# Tuning a nanobody against a HigA antitoxin

The target is a HigA-family addiction module antidote protein from Spiribacter, possibly just one domain of it. The binder is a 125-residue nanobody, whose three variable loops (CDR1 to CDR3) sit on a supporting framework.

Target sequence: MTGFAPLDGDKRPDAVDQALAPIPPGEVLTDQFMRPRSIRPTLLARAIRVPVNRITEIQCGRRRITAQTALLFARYFSTSPEFWMRLQMEYDLRAARLSRSTRAHLLDISRHVPLPPGHKAKG

Starting nanobody: QVQLVESGGGSVQAGGSLRLSCAASGRTSSIITMAWFRQAPGKERENVAVIRRNRGKTYYAESVKGRFTISRDNAKNTVYLQMNSLKPEDTAVYYCAARTLEIDGGSGYEWRDYWGQGTQVTVSS

Modelled complex:
């Protein structure tokens, strides 16, 4: 259960929907990794051997962090690749949960409820 | 390792104004985001306003947009909520919250949420 929905989180009253606004992964990259180390986009792009627009598009939110990019960032910044993937996943889920259209759609979906073993179905 | 203390709550007539303060102490350099939440009796806690520590970008609930303003004073590690044109439905306990990004004993970065004790705001008609 490392880093994901703990049992306690499942019982909190919509804490995820009431939590702080989702933090874009590109802001974390910029503010918590690049800026403190004086790393400009061109330096990072050269260091991990990608086009500079991949870095700048992630920074501004036009591009998602993929598993491949997560591996590159993990190597360069000495993090786990899972840190970057979790960052992207949490942002995506939280942003979707804040969407009014998604919330309305979810209310229209009934949960699957299987019958217990040996239970006779109602006629 | 972050402590949040709210102040400035009280009672006010509809149409009035209040200014809430939230002072942060401890390892405040790890704070990424600060926010105000509120919880009215019998209702779920809701996010009211959010501010990014480093960029100052703000977000507001639709129910308060145009009436409430979140701001920050980085030198004092303090966040404010200016509440104007208050309505009876704004009556709630208001909570300050902070989200940090902290290194977890060498296992990587982890998000942490910290909450203040809350301050009561009452708006009478």
């Amino acid at each position: 259960m490392t880093g994901f929905a703990p049992l306690d989180g499942d019982k909190r009253p919509d804490a995820v929907d009431q939590a702080l606004a989702p933090i874009p992964p590109g802001e974390v990259l910029t503010d918590q990794f690049m800026r403190p180390r004086s790393i400009r986009p061109t330096l990072l792009a050269r260091a991990i051997r990608v086009p500079v627009n991949r870095i700048t598009e992630i920074q501004c939110g036009r591009r998602r962090i993929t598993a491949q990019t997560a591996l590159l960032f993990a190597r360069y910044f000495s993090t786990s690749p899972e840190f970057w993937m979790r960052l992207q996943m949490e942002y995506d889920l939280r942003a979707a949960r804040l969407s009014r259209s998604t919330r309305a759609h979810l209310l229209d979906i009934s949960r699957h409820v299987p019958l217990p073993p040996g239970h006779k179905a109602k006629g | 390792q972050v402590q949040l203390v709210e102040s400035g709550g009280g009672s006010v007539q509809a149409g009035g104004s209040l200014r809430l303060s939230c002072a942060a102490s401890g390892r405040t350099s790890s704070i990424i985001t600060m926010a105000w939440f509120r919880q009215a009796p019998g209702k779920e806690r809701e996010n009211v306003a959010v501010i990014r520590r480093n960029r100052g970008k703000t977000y507001y609930a639709e129910s308060v947009k145009g009436r409430f303003t979140i701001s920050r004073d980085n030198a004092k590690n303090t966040v404010y909520l200016q509440m104007n044109s208050l309505k009876p439905e704004d009556t709630a306990v208001y909570y300050c919250a902070a989200r940090t990004l902290e290194i977890d004993g060498g296992s990587g970065y982890e998000w942490r949420d910290y909450w203040g004790q809350g301050t009561q705001v009452t708006v009478s008609s």

The site is mostly helical and draws on two stretches of the target, D14 to R35 and S78 to E90. It mixes hydrophobic residues such as I23, F33 and F83 with acidic ones such as E27, D31 and E90. Numbering runs sequentially along each chain and follows no antibody scheme.

Every structure here, and every verdict on whether binding rises, falls or holds, is computed rather than measured. Each mutant is made from, and compared with, the best design so far, called the baseline.

## 1. I32M

In the binder's CDR1, I32 rests against target Q32. Is I32M tolerated without loss of predicted affinity?

Result: Yes, and predicted affinity even improves greatly. Methionine keeps that contact and also reaches target I23, E27, V28 and D31. The pose shifts, with the binder's S29 backbone gaining a hydrogen bond to target Q32 and its R55 losing a salt bridge to target D31. A longer, flexible side chain probably fills this surface better. I32M joins the baseline.

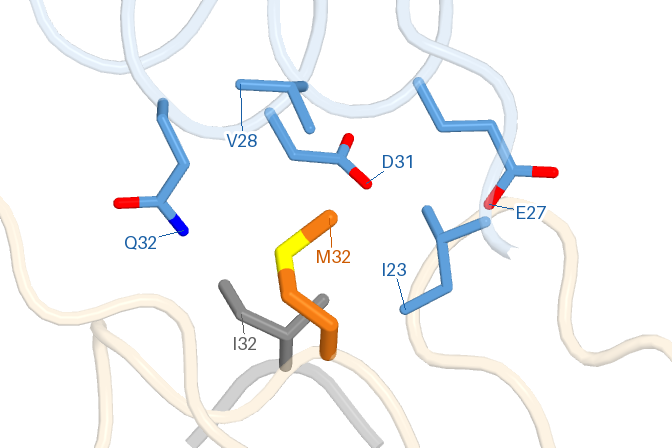
I32M, with the old side chain in gray, the new one in orange, and target I23, E27, V28, D31 and Q32 in blue. In every panel, a dashed line is a polar contact in that particular model; only those that persist from model to model count as bonds in the text.

## 2. Y109M

The binder's Y109, in CDR3, lies against target F83, R86, L87 and E90, hydrogen-bonding to E90 and the L87 backbone. Y109M: keep or toss?

Result: Toss; predicted binding worsens sharply. Methionine still touches target F83 and L87, but the hydrogen bonds vanish. The spot seems to need both tyrosine's ring and its hydroxyl, which a merely greasy side chain cannot replace.

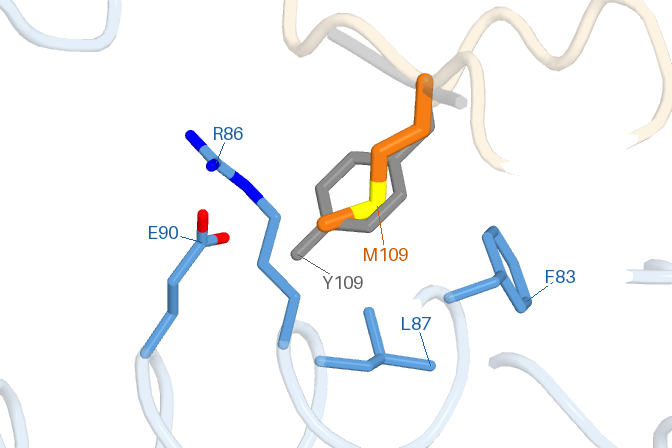
Y109M beside target F83, R86, L87 and E90.

## 3. G108R and W111E

In CDR3, binder G108 grazes target F83 and R86, while binder W111 leans on target I23 and hydrogen-bonds to E90. Is the mutant with G108R and W111E a stronger binder?

Result: No, it is predicted to be weaker. The arginine only brushes target F83. The glutamate still meets target I23 and forms a salt bridge with R94, but the bond to E90 goes and the pose shifts. Trading a large ring for an acid near another acid may be the problem, though neither mutation is tested alone.

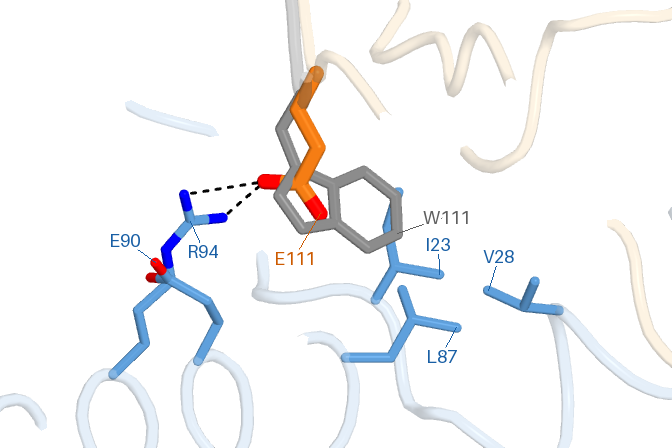
W111E among target I23, V28, L87, E90 and R94.

## 4. G108S

Binder G108, with its faint contact to target F83 and R86, now becomes serine. What is the best estimate: does G108S strengthen, weaken or preserve binding?

Result: It strengthens binding, by this prediction. Serine touches the same residues just as lightly, so its own contacts don't explain the gain. Elsewhere, binder N54 gains a hydrogen bond to target D31, and binder V50 moves from target A19 to L20. Serine is less flexible than glycine and may steady the loop. G108S joins I32M in the baseline.

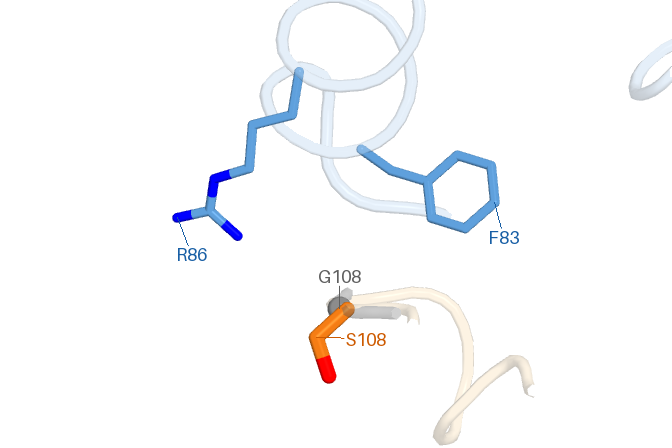
G108S near target F83 and R86.

## 5. R53H

In CDR2, binder R53 sits against target D31. Is the R53H mutant worth pursuing?

Result: No, it is expected to bind worse. Histidine hardly reaches target D31, and the neighbouring binder N54 loses its hydrogen bond to that residue. Arginine's length and broad, positive tip probably suit this acidic patch better.

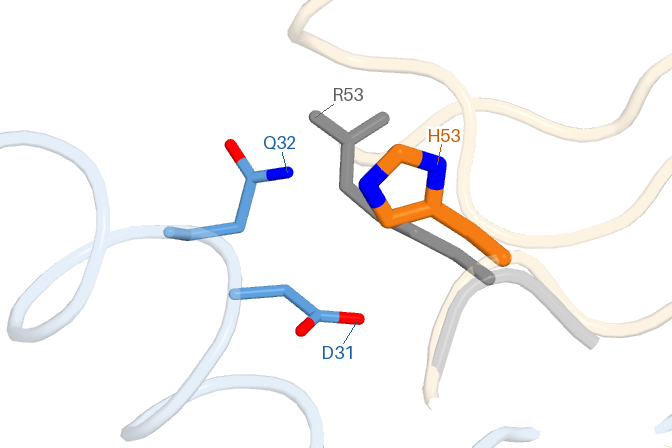
R53H with target D31 and Q32.

## 6. I103V

Binder I103, in CDR3, nestles against target F33 and F83. Would I103V, which removes a single carbon, disrupt binding?

Result: Yes, modelled binding is badly disrupted. Valine holds no stable contact with the target, and the pose shifts. Binder L101 takes over the two phenylalanines, while binder M32 lets go of target E27 and binder R53 of target D31. Isoleucine's extra reach seems to help seat the whole nanobody.

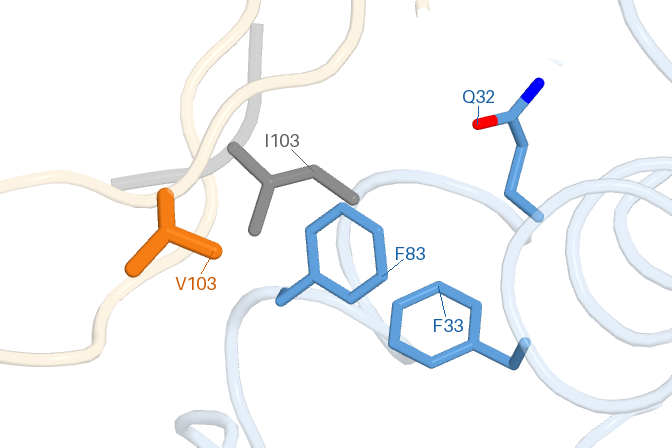
I103V beside target Q32, F33 and F83.

## 7. S30T and V50L

Binder S30, in CDR1, skims target Q32, and binder V50, in CDR2, rests on target L20. Are S30T and V50L tolerated together?

Result: Yes, with predicted affinity about unchanged. Threonine stays at the edge of target Q32, and leucine meets target A19 instead of L20, apparently an even trade. Neither is carried forward.

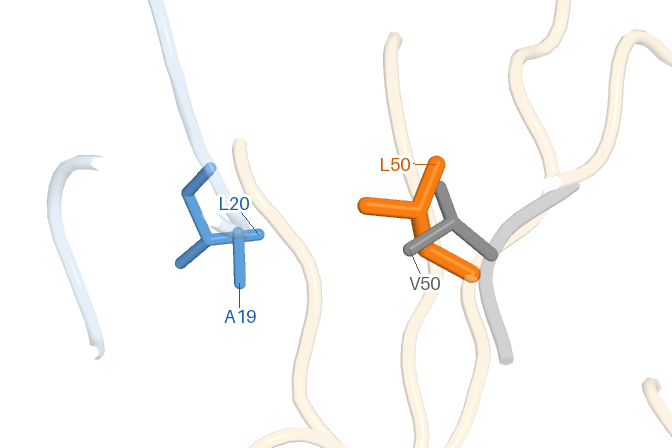
V50L next to target A19 and L20.

## 8. R53D

This mutation reverses the charge of binder R53, which contacts target D31. R53D: keep or toss?

Result: Toss; computed binding worsens. The aspartate lands near target E27 and D31, and binder R99 loses its salt bridge to target D17. Repulsion between acids probably adds to the cost of losing arginine's contact.

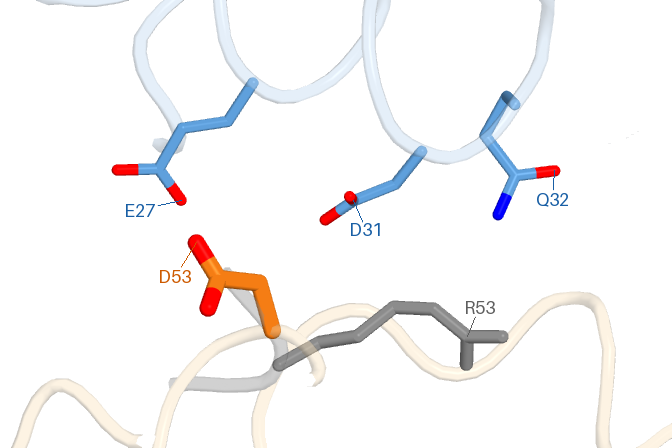
R53D with target E27, D31 and Q32.

## 9. G105S

Binder G105, in CDR3, has no lasting contact with the target. Is G105S a stronger binder?

Result: No, it is predicted to bind about as well. Serine just brushes target S78, presumably too lightly to matter. The baseline keeps its glycine.

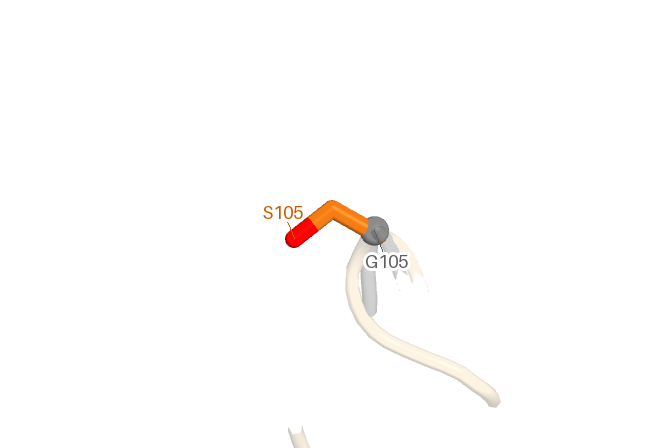
G105S, with no target residue close enough to draw.

## 10. N54D and Y109I

Binder N54, in CDR2, touches target E27 and hydrogen-bonds to D31. Binder Y109 lies on target F83, R86 and L87, bonding to E90 and the R86 and L87 backbones. Do N54D and Y109I together strengthen, weaken or preserve binding?

Result: They weaken it greatly, by this prediction. The aspartate gains a salt bridge to target R35 but sits near the like charges of E27 and D31. Isoleucine keeps tyrosine's packing partners and none of its hydrogen bonds. That echoes Y109M, although either mutation could contribute here.

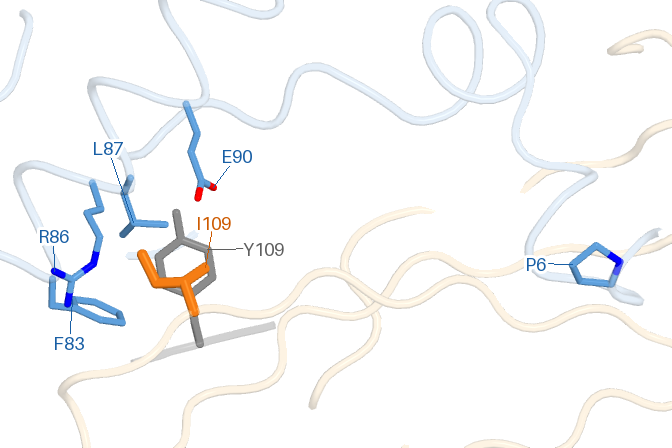
Y109I among target P6, F83, R86, L87 and E90.

## 11. R112K

Binder R112, in CDR3, makes no consistent contact with the target. Is R112K worth pursuing?

Result: Not for binding, which is predicted to stay about the same. Lysine keeps the charge and likewise stays off the target, which probably explains the tie. The baseline stands.

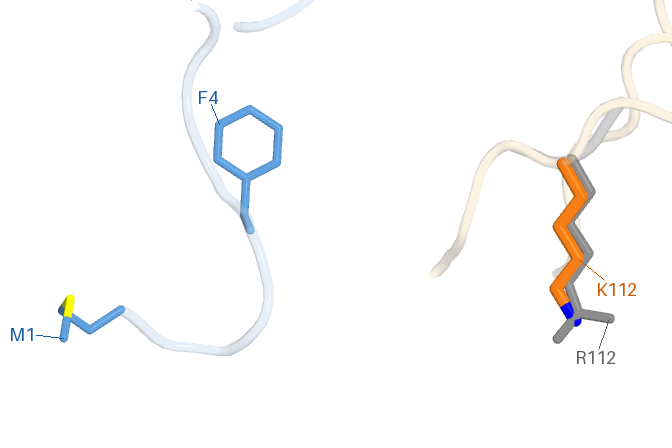
R112K with target M1 and F4.

## 12. R53K

Here binder R53, which lies against target D31, is swapped for another positive residue. Would R53K disrupt binding?

Result: Yes, predicted binding drops. Lysine finds no stable hold on the target, so charge alone is apparently not enough. Together with histidine and aspartate, this points to arginine's particular reach and shape.

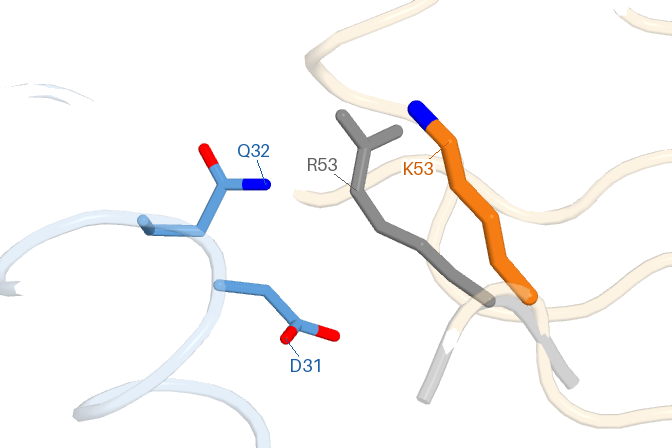
R53K near target D31 and Q32.

## 13. Y109D

Binder Y109 combines packing around target F83 and L87 with hydrogen bonds to target E90 and the nearby backbone. Is Y109D tolerated?

Result: No, predicted affinity falls steeply. The mutant cannot be placed reliably on the target, so there are no new contacts to read. A short acid would plausibly lose the ring's packing and repel target E90 as well.

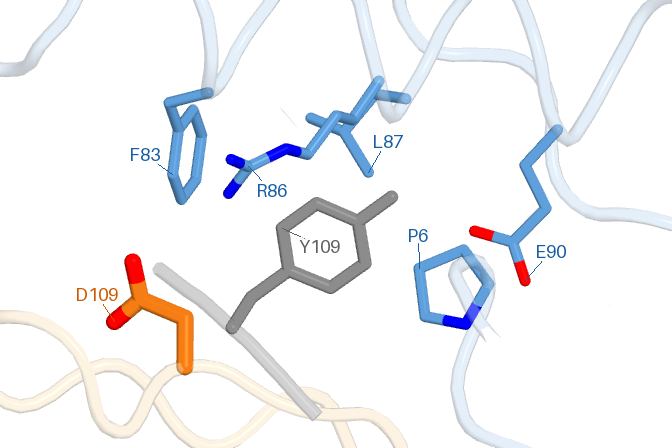
Y109D laid onto the baseline's pose, with target P6, F83, R86, L87 and E90.

## 14. S107T

Binder S107, in CDR3, lightly touches target S80, F83 and R86. S107T: keep or toss?

Result: Either, since modelled binding is essentially unaffected. The threonine's backbone hydrogen-bonds to target R86, but that brings no evident benefit. Serine stays in the baseline.

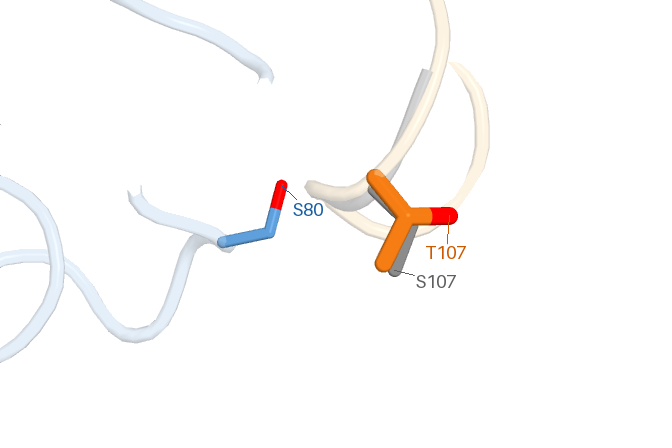
S107T beside target S80.

## 15. A97Y and L101I

In CDR3, binder A97 has no settled target contact, and binder L101 rests on target V28. Is the mutant with A97Y and L101I a stronger binder?

Result: Yes, it is predicted to be stronger. Tyrosine reaches target L20, and isoleucine adds target Q32 while keeping V28. In the binder's framework, N47 gains a hydrogen bond to the target's V16 backbone, while binder F37 gives up target V16 and A19. Fuller packing is a likely reason, but the credit cannot be split. Both mutations enter the baseline.

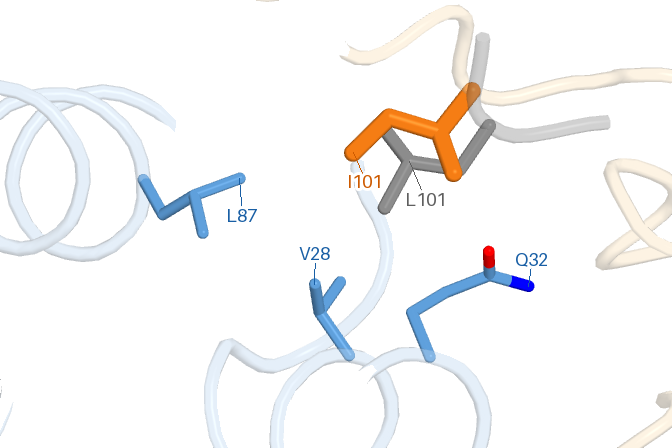
L101I with target V28, Q32 and L87.

## 16. S107D

In this baseline, the backbone of binder S107 hydrogen-bonds to target S80. Does S107D strengthen, weaken or preserve binding?

Result: It preserves binding, by this prediction. Aspartate loses that bond and only skims target T79, S80, F83 and R86. As with threonine, the side chain seems to matter little here. The mutation is not adopted.

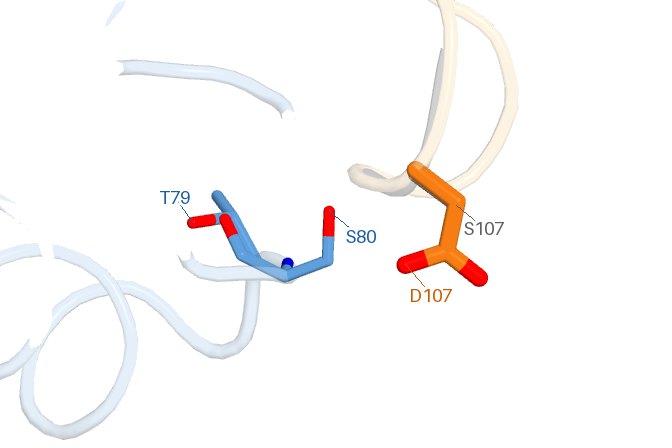
S107D near target T79 and S80.

## 17. Y59L

Binder Y59, in CDR2, lies against target V16 and A19. Is Y59L worth pursuing?

Result: Not for binding, which is computed to be about level. Leucine loses both contacts and the pose shifts. Some other contacts go too, but binder F37 meets target A19, binder Y97 meets target V16, and binder R99 forms a salt bridge with target D17. These gains may offset the losses. The baseline keeps tyrosine.

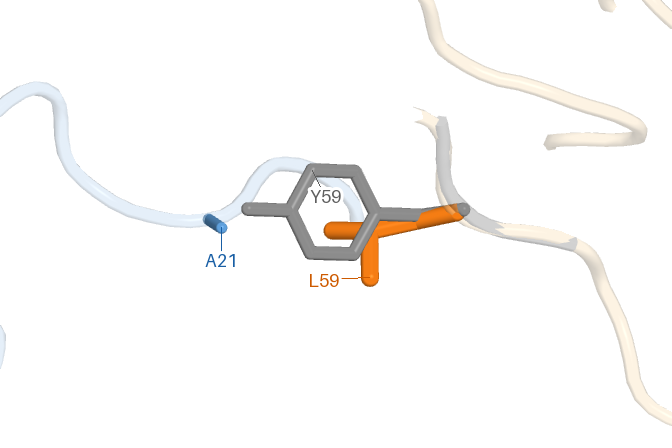
Y59L, with the old binder laid onto the new pose, near target A21.

## The best design

The best design carries I32M, A97Y, L101I and G108S. It is predicted to bind far better than the starting nanobody, and its interface is modelled with confidence.

Final sequence: QVQLVESGGGSVQAGGSLRLSCAASGRTSSIMTMAWFRQAPGKERENVAVIRRNRGKTYYAESVKGRFTISRDNAKNTVYLQMNSLKPEDTAVYYCYARTIEIDGGSSYEWRDYWGQGTQVTVSS

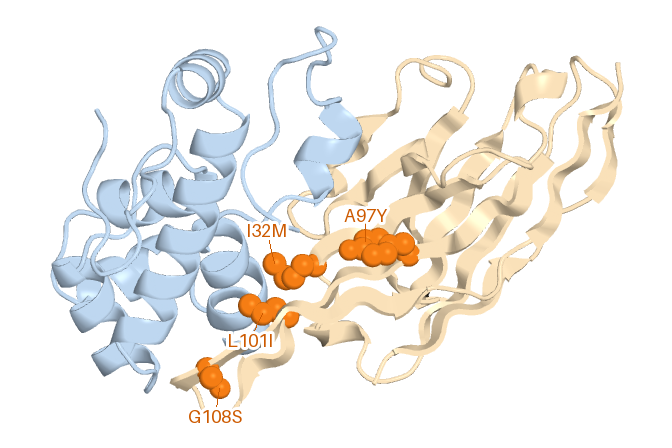
The whole final complex, with the target in pale blue, the binder in pale orange, and side chains that differ from the start as orange spheres.

## What this target wants

The predictions favor hydrophobic side chains long enough to reach the target's helices. On the binder, that means methionine at 32, spanning target I23 to Q32, and isoleucine at 103, against target F33 and F83. They strongly favor tyrosine at 109, which both packs around target F83 and L87 and hydrogen-bonds to E90 and the nearby backbone. Tryptophan at 111 plays a similar double role, though it is only changed alongside another mutation.

Facing the acidic target E27 and D31, the favored binder keeps arginine at 53, flanked by the salt bridge of its R52 and the hydrogen bonds of its N54. Serine is preferred to glycine at binder position 108, and tyrosine at 97 with isoleucine at 101 is favored as a pair.

The predictions argue against shortening binder I103, replacing its Y109 or R53, or putting acids beside the target's own. The changes tried at binder positions 30, 50, 59, 105, 107 and 112 make little computed difference. Chemical similarity is no guarantee of safety: arginine to lysine leaves predicted binding intact at 112, away from the target, yet lowers it at 53.